# Shaping a nanobody interface, round by round

The target is a bacterial cyanophycin synthase-like N-terminal domain-containing protein.

Target sequence: MPAKPTDHLPIIFSNPLFTLQIKQNHSDTSIKMVMLTNHLNTKTLPNTTKVLNNNLPKIYSHKCFNYLNAPFQREVKKTEIGHLFEHILLEYLSDLKKDPDEKFILEGKTKWDWQTDNVGIFHIKLNIGFSDEVIVYSALEKAISLLKIILKTNSKKAQILQKPQTLTS

Starting nanobody, numbered sequentially along its chain: EVQLLESGGGEVQPGGSLRLSCAASGFTFSSSVMSWYRQAPGKQREWVSVINSYGVTGYAESVKGRFTISRDNAKNTLYLQMSSLRAEDTAVYYCAKWNDDDEDDAEYWGQGTLVTVKP

Predicted complex (target, then binder):
């Protein structure tokens, strides 16, 4: 049974690798992401392109506001994890919100300032709000699963989307 | 050889407190992601808390606000301060070192220390 978030209470996703705090209003979704691993950018994540090629090949043509509108292909091996997550999420949202007659342009922005925030905190903002909340949470589930795969640096599982919240030892 | 030795477990009443310690050796402690897991009788092992090399901490929802993970890199020691303990916290608690290359895959485990919460 799906829960409907309210404007006053954020929804929290937690796993051992990162946490997300999600707030929505009528036009925007704001995500506070806290990294719990030592991997803060993709320079230490050599499987990133393999996982993206297998699951989200269109992500490479995304334009990056943070990098003077350069294609994401130029940044994917050296980008911060929050920025990677933004683009993963945007691509899943684009797939789920497919409406060939609509002219809605989905956009995202990621910011971080580790002089005022703890290291590994990212603030992500998307121009999609309450009216698409089911799609947003569906996209979040998919994006969380894919990022967990990318964060495993030695993984034969790069082609398999995993269900969230399963711990193995 | 990596060694992790937990201590500090015992019996405590509901609402009580305990501090677990994990003495670590055989690896560069200060650059490792360290964590606590627990296993109640008849249950699967579950993640409790994590601390990365930057000192950033994370907690399972069931313990957030009651447990505090910390590390002392000079002493190569990981801690778990537990307070407001409940019967459902009864379990064997394990110190774990995550794999440097696969950080969500605990690579080494201690033998565990038992925490029992009884009235």
């Amino acid at each position: 049974m799906p829960a409907k978030p309210t404007d006053h209470l954020p929804i929290i996703f937690s796993n051992p690798l990162f946490t997300l705090q999600i707030k929505q209003n009528h036009s925007d979704t704001s995500i506070k992401m806290v990294m719990l691993t030592n991997h803060l950018n993709t320079k230490t994540l050599p499987n990133t392109t393999k996982v993206l090629n297998n699951n989200l090949p269109k992500i490479y043509s995304h334009k990056c506001f943070n990098y003077l509108n350069a294609p994401f292909q130029r940044e994917v091996k050296k980008t911060e994890i929050g920025h990677l997550f933004e683009h993963i999420l945007l691509e899943y949202l684009s797939d789920l919100k497919k409406d060939p007659d609509e002219k809605f342009i989905l956009e995202g922005k990621t910011k971080w300032d580790w002089q005022t925030d703890n290291v590994g905190i990212f603030h992500i903002k998307l121009n999609i709000g309450f009216s698409d909340e089911v799609i947003v949470y569906s996209a979040l589930e998919k994006a969380i699963s894919l990022l967990k795969i990318i964060l495993k640096t030695n993984s034969k599982k790069a082609q398999i989307l995993q269900k969230p919240q399963t711990l193995t030892s | 050889e990596v060694q992790l030795l937990e201590s500090g477990g015992g019996e405590v009443q509901p609402g009580g407190s305990l501090r677990l310690s994990c003495a670590a050796s055989g690896f560069t402690f200060s650059s490792s992601v360290m964590s606590w897991y627990r296993q109640a009788p008849g249950k699967q092992r579950e993640w409790v808390s994590v601390i990365n090399s930057y000192g950033v901490t994370g907690y399972a929802e069931s313990v957030k606000g009651r447990f505090t993970i910390s590390r002392d890199n000079a002493k190569n020691t990981l801690y778990l301060q537990m307070s407001s303990l409940r019967a459902e916290d009864t379990a064997v608690y394990y110190c774990a070192k995550w794999n440097d290359d696969d950080e969500d895959d605990a690579e080494y485990w201690g033998q565990g220390t038992l925490v029992t919460v009884k009235p």

Every structure and binding effect described here is a computational prediction, not a measurement.

## CDR2 and the target's Asn38 loop

Round 1. The binder's Tyr54, in CDR2, rests against the target's Asn38, Leu40 and Val119. Would you expect Y54M to help engagement?

Result: No, it is predicted to hinder it, and the variant cannot be placed reliably. Flexible methionine may be a poor substitute for a broad ring.

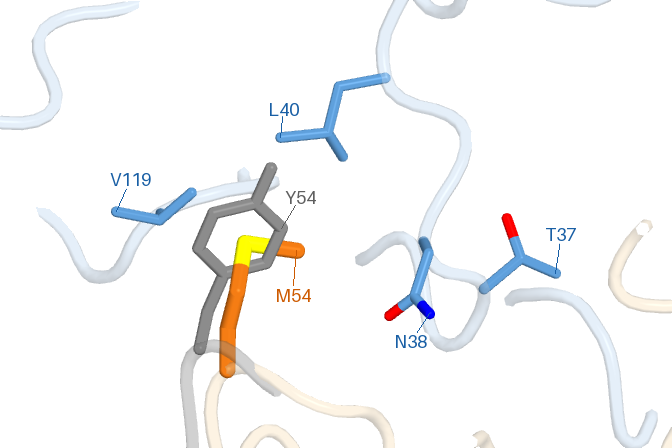
Y54M, with the old side chain gray, the new one orange, and target Thr37, Asn38, Leu40 and Val119 blue. Only one of the repeated predictions is pictured each time, with dashes for its possible hydrogen bonds; a bond that most other predictions lack is treated as absent in the text.

Round 2. The binder's neighboring Ser53 hydrogen-bonds to target Asn38 through both backbone and side chain. Does S53N improve the fit?

Result: No, predicted binding worsens sharply. There is no dependable pose to show why.

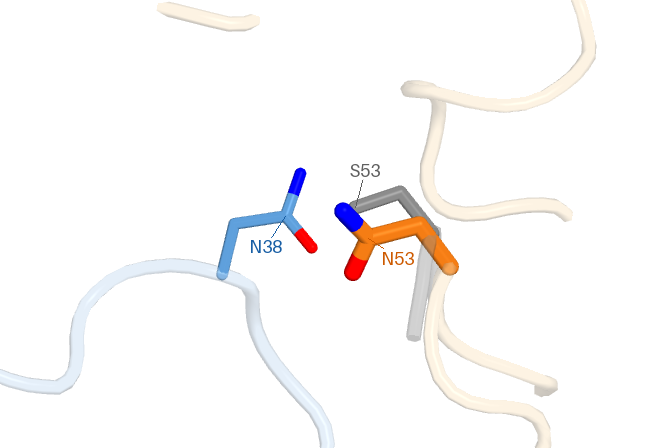
S53N beside target Asn38.

Round 3. True or false: Y54N, replacing the ring that meets target Asn38, Leu40 and Val119, weakens binding.

Result: True, modelled binding is weaker, and the pose is uncertain. A short, polar amide probably covers this partly hydrophobic patch poorly.

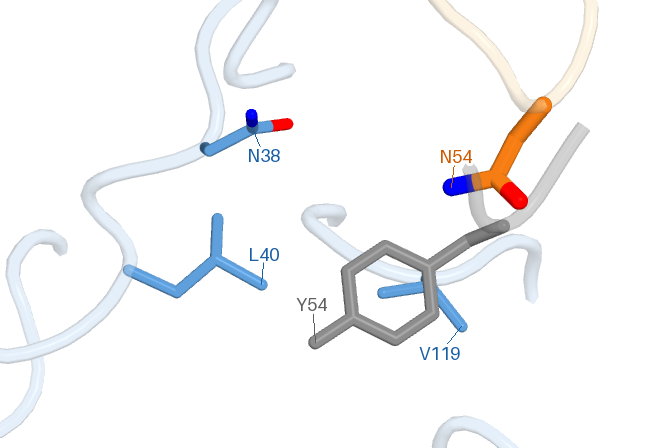
Y54N beside target Asn38, Leu40 and Val119.

## CDR3 and the length of CDR2

Round 4. In the binder's CDR3, Trp98 lies against target Pro16 and Leu17, while Asp101 grazes target Thr153. Would you expect W98T with D101S to help?

Result: Yes, the pair is predicted to help greatly and becomes the running best. The pose shifts, leaving Thr98 without a steady contact and Ser101 just reaching target Asn154. Shedding bulk or charge may let the binder settle better, but neither change can be credited alone.

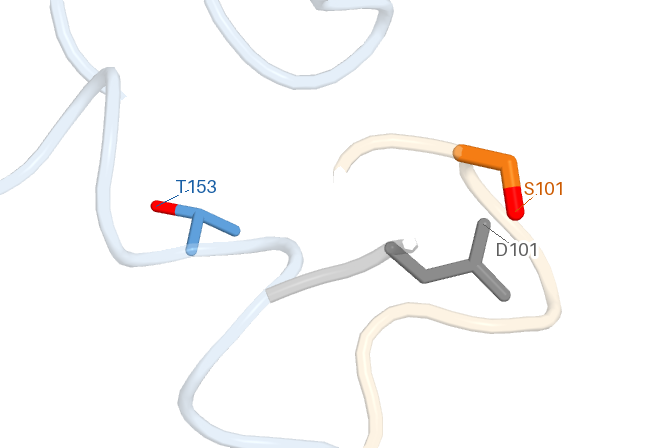
D101S near target Thr153.

Round 5. The binder's Ser53 bonds to target Asn38, while its Glu107, in CDR3, has no lasting target partner. Does S53Q with E107V improve complementarity?

Result: No, predicted binding is much worse. Gln53 keeps the backbone bond to Asn38 but not the side-chain bond, and Val107 brushes target Leu161. The binder's Asn52 also loses its bond to the backbone of target Met35. These losses may contribute.

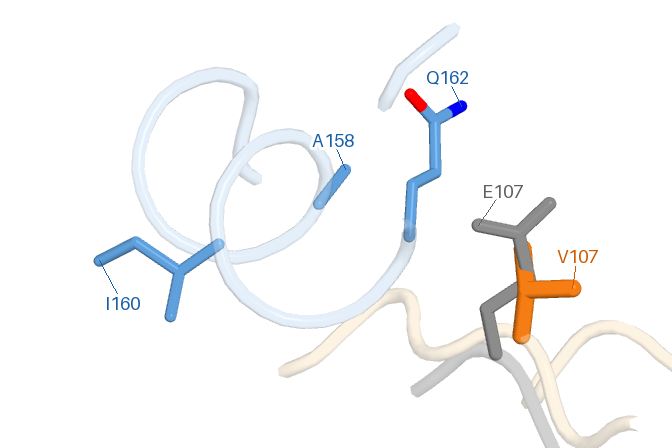
E107V near target Ala158, Ile160 and Gln162.

Round 6. In CDR2, Val50 sits against target Leu36, and Val56 skims target Val34, Met35, Leu36 and Val119. True or false: V50I with V56K weakens binding.

Result: True, the pair is predicted to bind far more weakly, with no reliable pose. Added bulk or the new charge could be responsible.

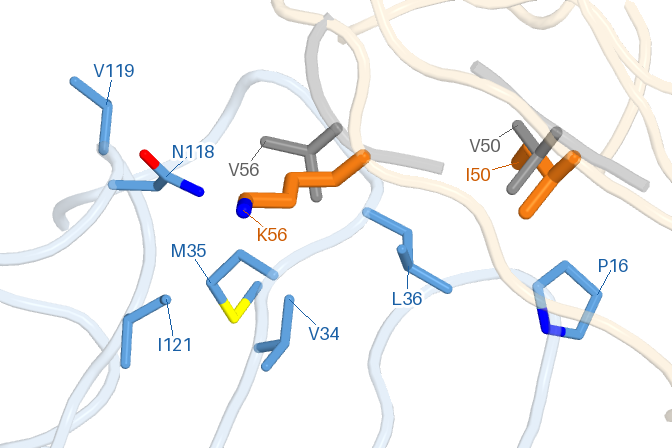
V50I and V56K among target residues including Val34, Met35, Leu36 and Val119.

Round 7. S53T adds a methyl group beside the binder hydroxyl that bonds to target Asn38. Should it help engagement?

Result: No, it is predicted to hinder it. Thr53 bonds to Asn38 through its side chain but loses the backbone bond, and the pose shifts. The binder's Asp105 gains target Lys157, while its Val33 leaves Asn38 and its Asn52 loses a bond to the backbone of target Thr37. Branching near the backbone may unsettle the loop.

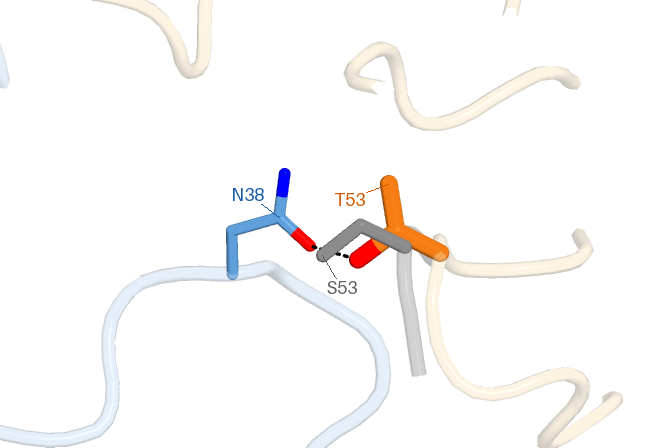
S53T beside target Asn38.

Round 8. Does Y54W, enlarging the ring that covers target Asn38, Leu40 and Val119, improve the fit?

Result: No, predicted binding is about the same, so Tyr54 stays. Tryptophan meets the same residues, suggesting that either aromatic face serves.

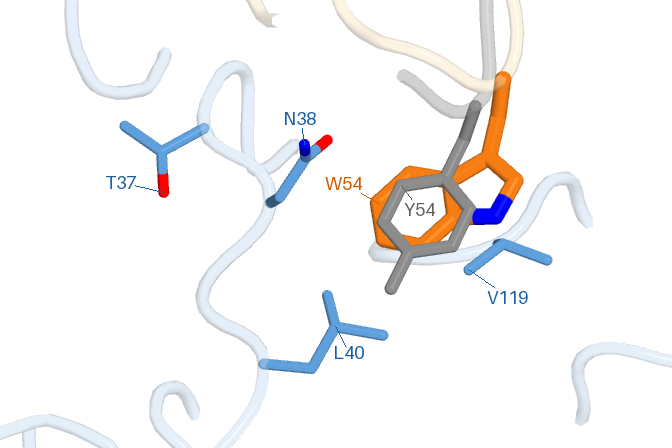
Y54W beside target Thr37, Asn38, Leu40 and Val119.

## CDR1 and the target's Leu36 to Asn38

Round 9. The binder's Val33, in CDR1, contacts target Thr37 and Asn38, and its Val50 contacts target Leu36. True or false: V33Q with V50E weakens binding.

Result: True, computed binding falls steeply, and no trustworthy pose emerges. A charge against leucine is plausibly costly, though the glutamine may also matter.

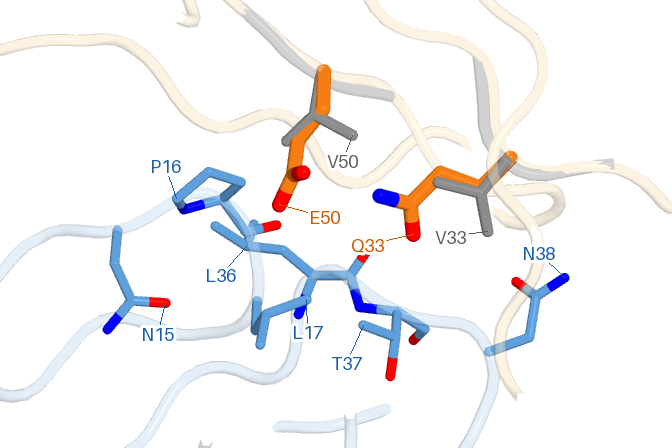
V33Q and V50E laid onto the earlier pose, near target residues including Leu36, Thr37 and Asn38.

Round 10. Would you expect V33Y, swapping the valine against target Thr37 and Asn38 for a ring, to help?

Result: No, it is predicted to hinder engagement severely. The variant has no clear placement, so crowding by tyrosine is only a guess.

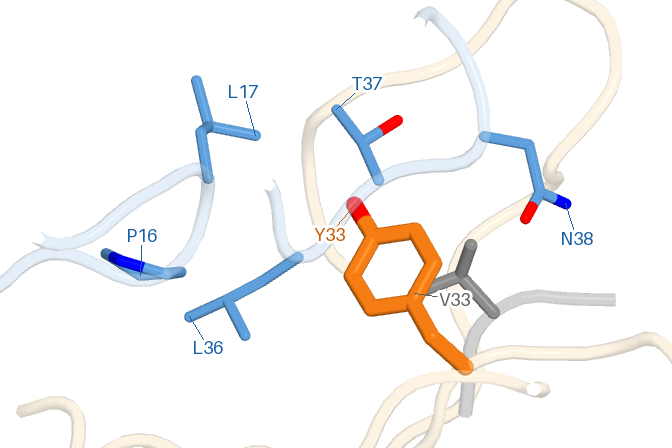
V33Y near target Pro16, Leu17, Leu36, Thr37 and Asn38.

## Around the target's Asn154 and Val119

Round 11. The binder's Ser101, in CDR3, only brushes target Asn154. Does S101Y improve complementarity?

Result: Yes, predicted binding improves, and this becomes the running best. In a shifted pose, Tyr101 nestles against target His39, Leu45, Leu151, Asn154 and Ser155, and its backbone bonds to that of target Lys152.

Elsewhere on the binder, Trp47 reaches target Ser14, Asp100 bonds to the Asn38 backbone, and Asp102 forms a salt bridge with Lys152. The ring appears to bridge a target loop and helix. These gains seem to outweigh the loss of Val33's contact with Asn38 and Asn52's bond to target Thr37.

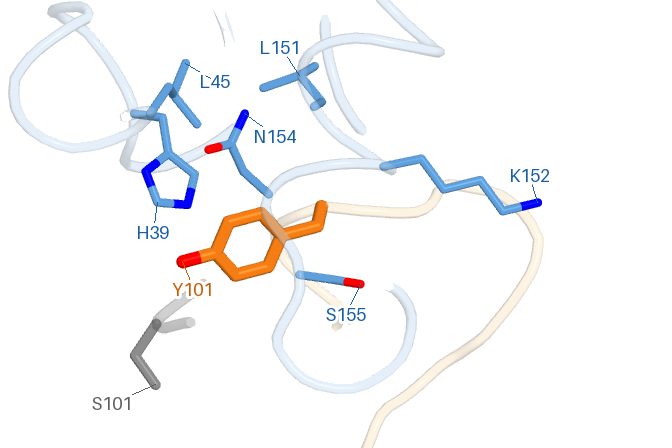
S101Y, with the old binder laid onto the new pose, among target His39, Leu45, Leu151, Lys152, Asn154 and Ser155.

Round 12. The binder's Val56 lightly touches target Val34, Met35, Leu36, Asn118 and Val119. True or false: V56N weakens binding.

Result: False, predicted binding is far stronger, and the change joins the running best. Asn56 rests on Val34 and hydrogen-bonds to Asn118 and the backbones of Met35 and Val119. The binder's Asn52 regains its bond to target Thr37, and its Tyr54 backbone bonds to Asn118. Hydrophobic residues still have polar backbones, and an amide that both donates and accepts hydrogen bonds probably satisfies them as valine cannot.

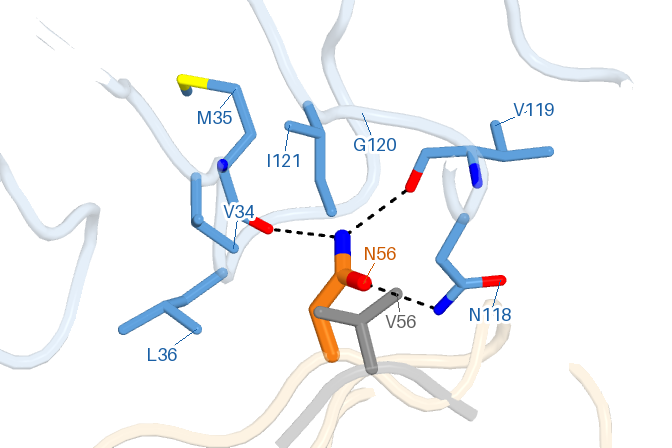
V56N among target residues including Val34, Met35, Asn118 and Val119.

## Across CDR1 and CDR2

Round 13. The binder's Val33 now leans on target Thr37, and its Ser53 still bonds to target Asn38. Would you expect V33Y with S53T to help?

Result: No, the pair is predicted to hurt greatly. Tyr33 contacts target Leu36 and Thr37, and the binder's Tyr59 gains a backbone bond to target Ser14. However, Thr53 scarcely reaches Asn38, the binder's Ser31 and Tyr54 let go of it, and Asn52 loses its Thr37 bond. Both changes also hurt singly, and together they seem to loosen the hold on this loop.

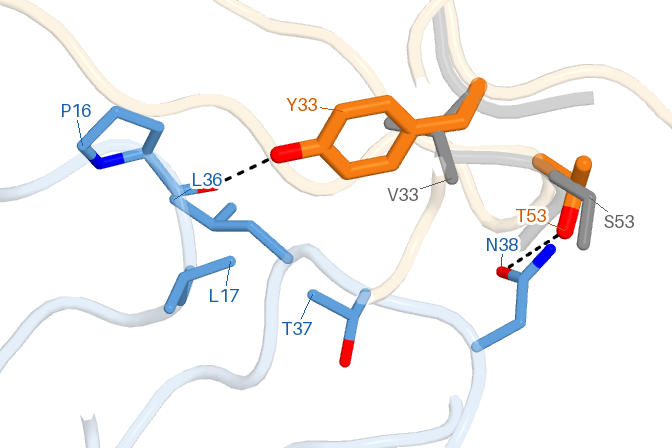
V33Y and S53T near target Pro16, Leu17, Leu36, Thr37 and Asn38.

Round 14. The binder's Tyr54 covers target Asn38, Leu40 and Val119, with a backbone bond to target Asn118. Does Y54K improve the fit?

Result: No, modelled binding is far worse. Lys54 keeps only the Asn118 bond and Val119 contact. The binder's Asp100 loses its contact with target Thr37 and its bonds to Asn38 and His39, although Tyr101 gains target Lys156 and the binder's Glu103 gains Thr37. A slender, charged chain apparently cannot replace the ring.

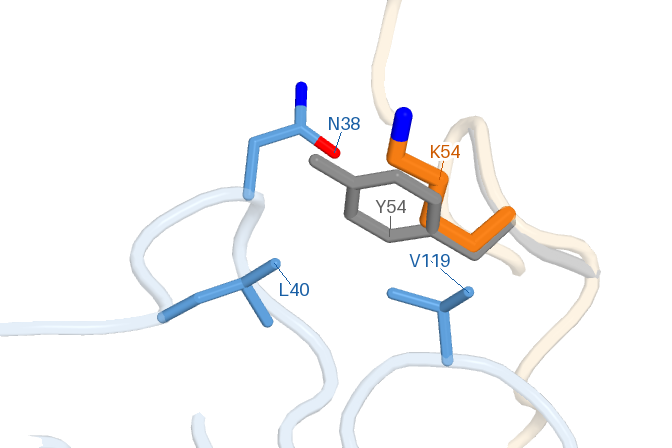
Y54K beside target Asn38, Leu40 and Val119.

Round 15. Tyr59, in CDR2, only grazes target Ser14. True or false: Y59F weakens binding.

Result: False, predicted binding hardly moves, and Tyr59 stays. Phe59 makes the same faint contact, so the hydroxyl seems dispensable.

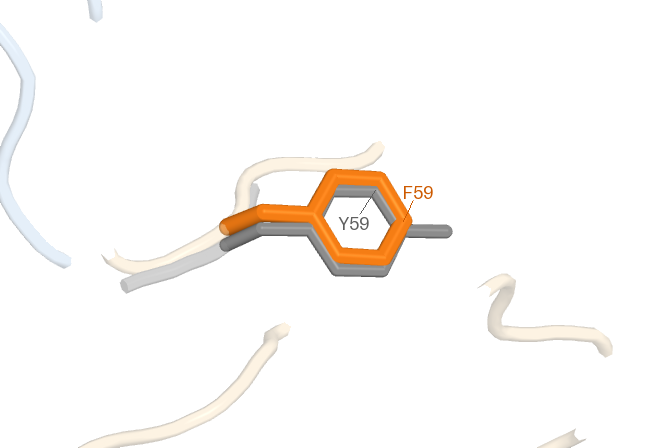
Y59F, with no target residue close enough to draw.

Round 16. Would you expect S53K, replacing the serine bonded to target Asn38, to help engagement?

Result: No, predicted engagement is about the same, and Ser53 stays. Lys53 keeps the backbone bond and lies against Asn38, while the binder's Asp100 loses its bond to target His39. Glutamine makes similar contacts in round 5's much weaker pair, so these alone do not explain the tolerance.

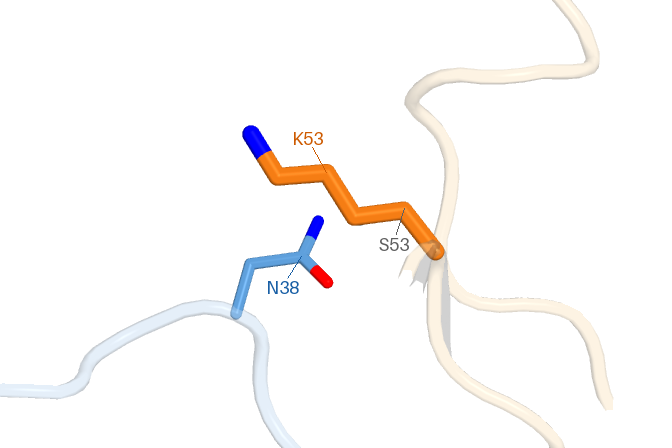
S53K beside target Asn38.

## Around the target's Thr37 and His39

Round 17. The binder's Val33 touches target Thr37, while its Tyr101 spans target His39, Leu45 and the stretch around Leu151, bonding to His39 and the Lys152 backbone. Does V33T with Y101H improve complementarity?

Result: No, predicted binding drops sharply. The pose shifts, with Thr33 only skimming target Leu36 and Asn38, and His101 only skimming target Leu151, Lys152 and Asn154. The binder's Asp100 loses its Thr37 contact and its bonds to Asn38 and His39, though its Glu103 and Asp104 gain target Thr37 and Leu17, respectively. Histidine may be too small to bridge the site, but V33T could share the blame.

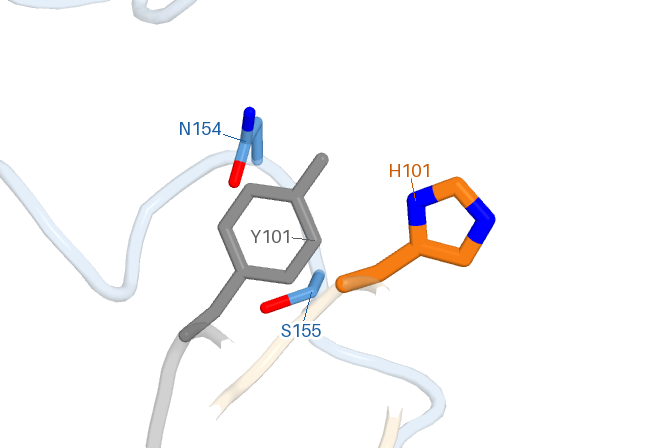
Y101H, with the old binder laid onto the new pose, near target Asn154 and Ser155.

Round 18. Thr57, in CDR2, brushes target Leu36. Asp100, in CDR3, lies along target Thr37 to His39, bonding to His39 and the Asn38 backbone. True or false: T57M with D100E weakens binding.

Result: False, predicted binding barely shifts, and neither change is kept. Met57 stays marginal. Glu100 holds Thr37 and Asn38 but gives up His39, and the binder's Tyr101 loses target Leu45. The retained Asn38 bond may matter more than these losses.

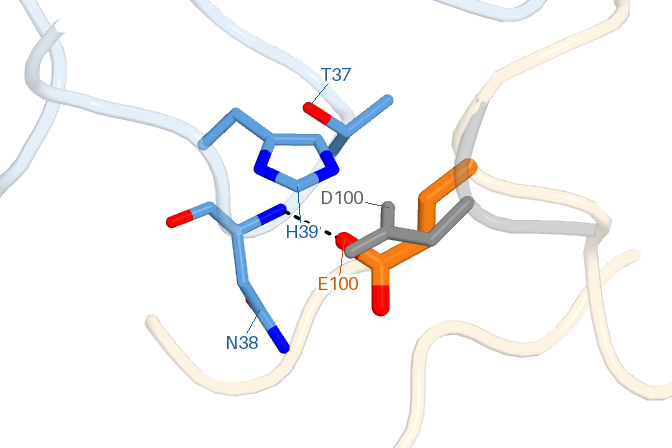
D100E beside target Thr37, Asn38 and His39.

## The whole interface

The overall best design carries V56N, W98T and D101Y, the last by way of serine. It is predicted to bind far better than the start, with a confidently modelled interface.

Final sequence: EVQLLESGGGEVQPGGSLRLSCAASGFTFSSSVMSWYRQAPGKQREWVSVINSYGNTGYAESVKGRFTISRDNAKNTLYLQMSSLRAEDTAVYYCAKTNDYDEDDAEYWGQGTLVTVKP

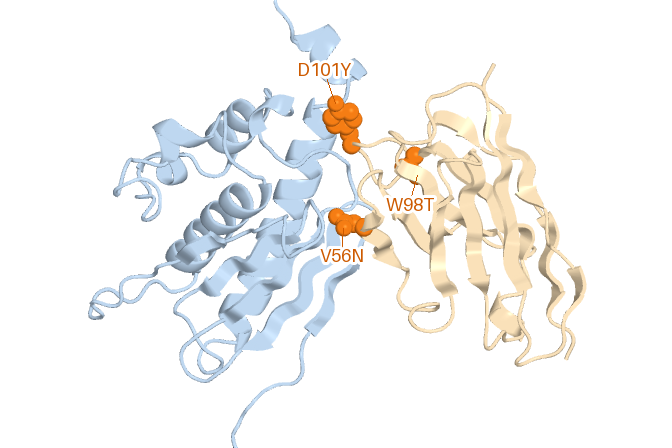
The final complex, with the target pale blue, the binder pale orange, and side chains that differ from the start as orange spheres.

The predictions favor a binder that surrounds the target's Asn38 loop with hydrogen bonds, here from Ser31, Asn52, Ser53 and Asp100. They favor an aromatic ring at binder position 54, asparagine at 56 to pair with exposed target backbone, and tyrosine at 101 to span loop and helix. In support, the binder's Trp47 and Val50 cover target Pro16, and its Asp102 and Glu103 form salt bridges with target Lys152 and Lys148, respectively.

They disfavor methionine, asparagine or lysine at binder position 54, tyrosine at 33, and asparagine or threonine at 53, although lysine is tolerated there. Valine remains the safest choice at 33 and 50, with the caveat that position 50 is tested only in paired changes.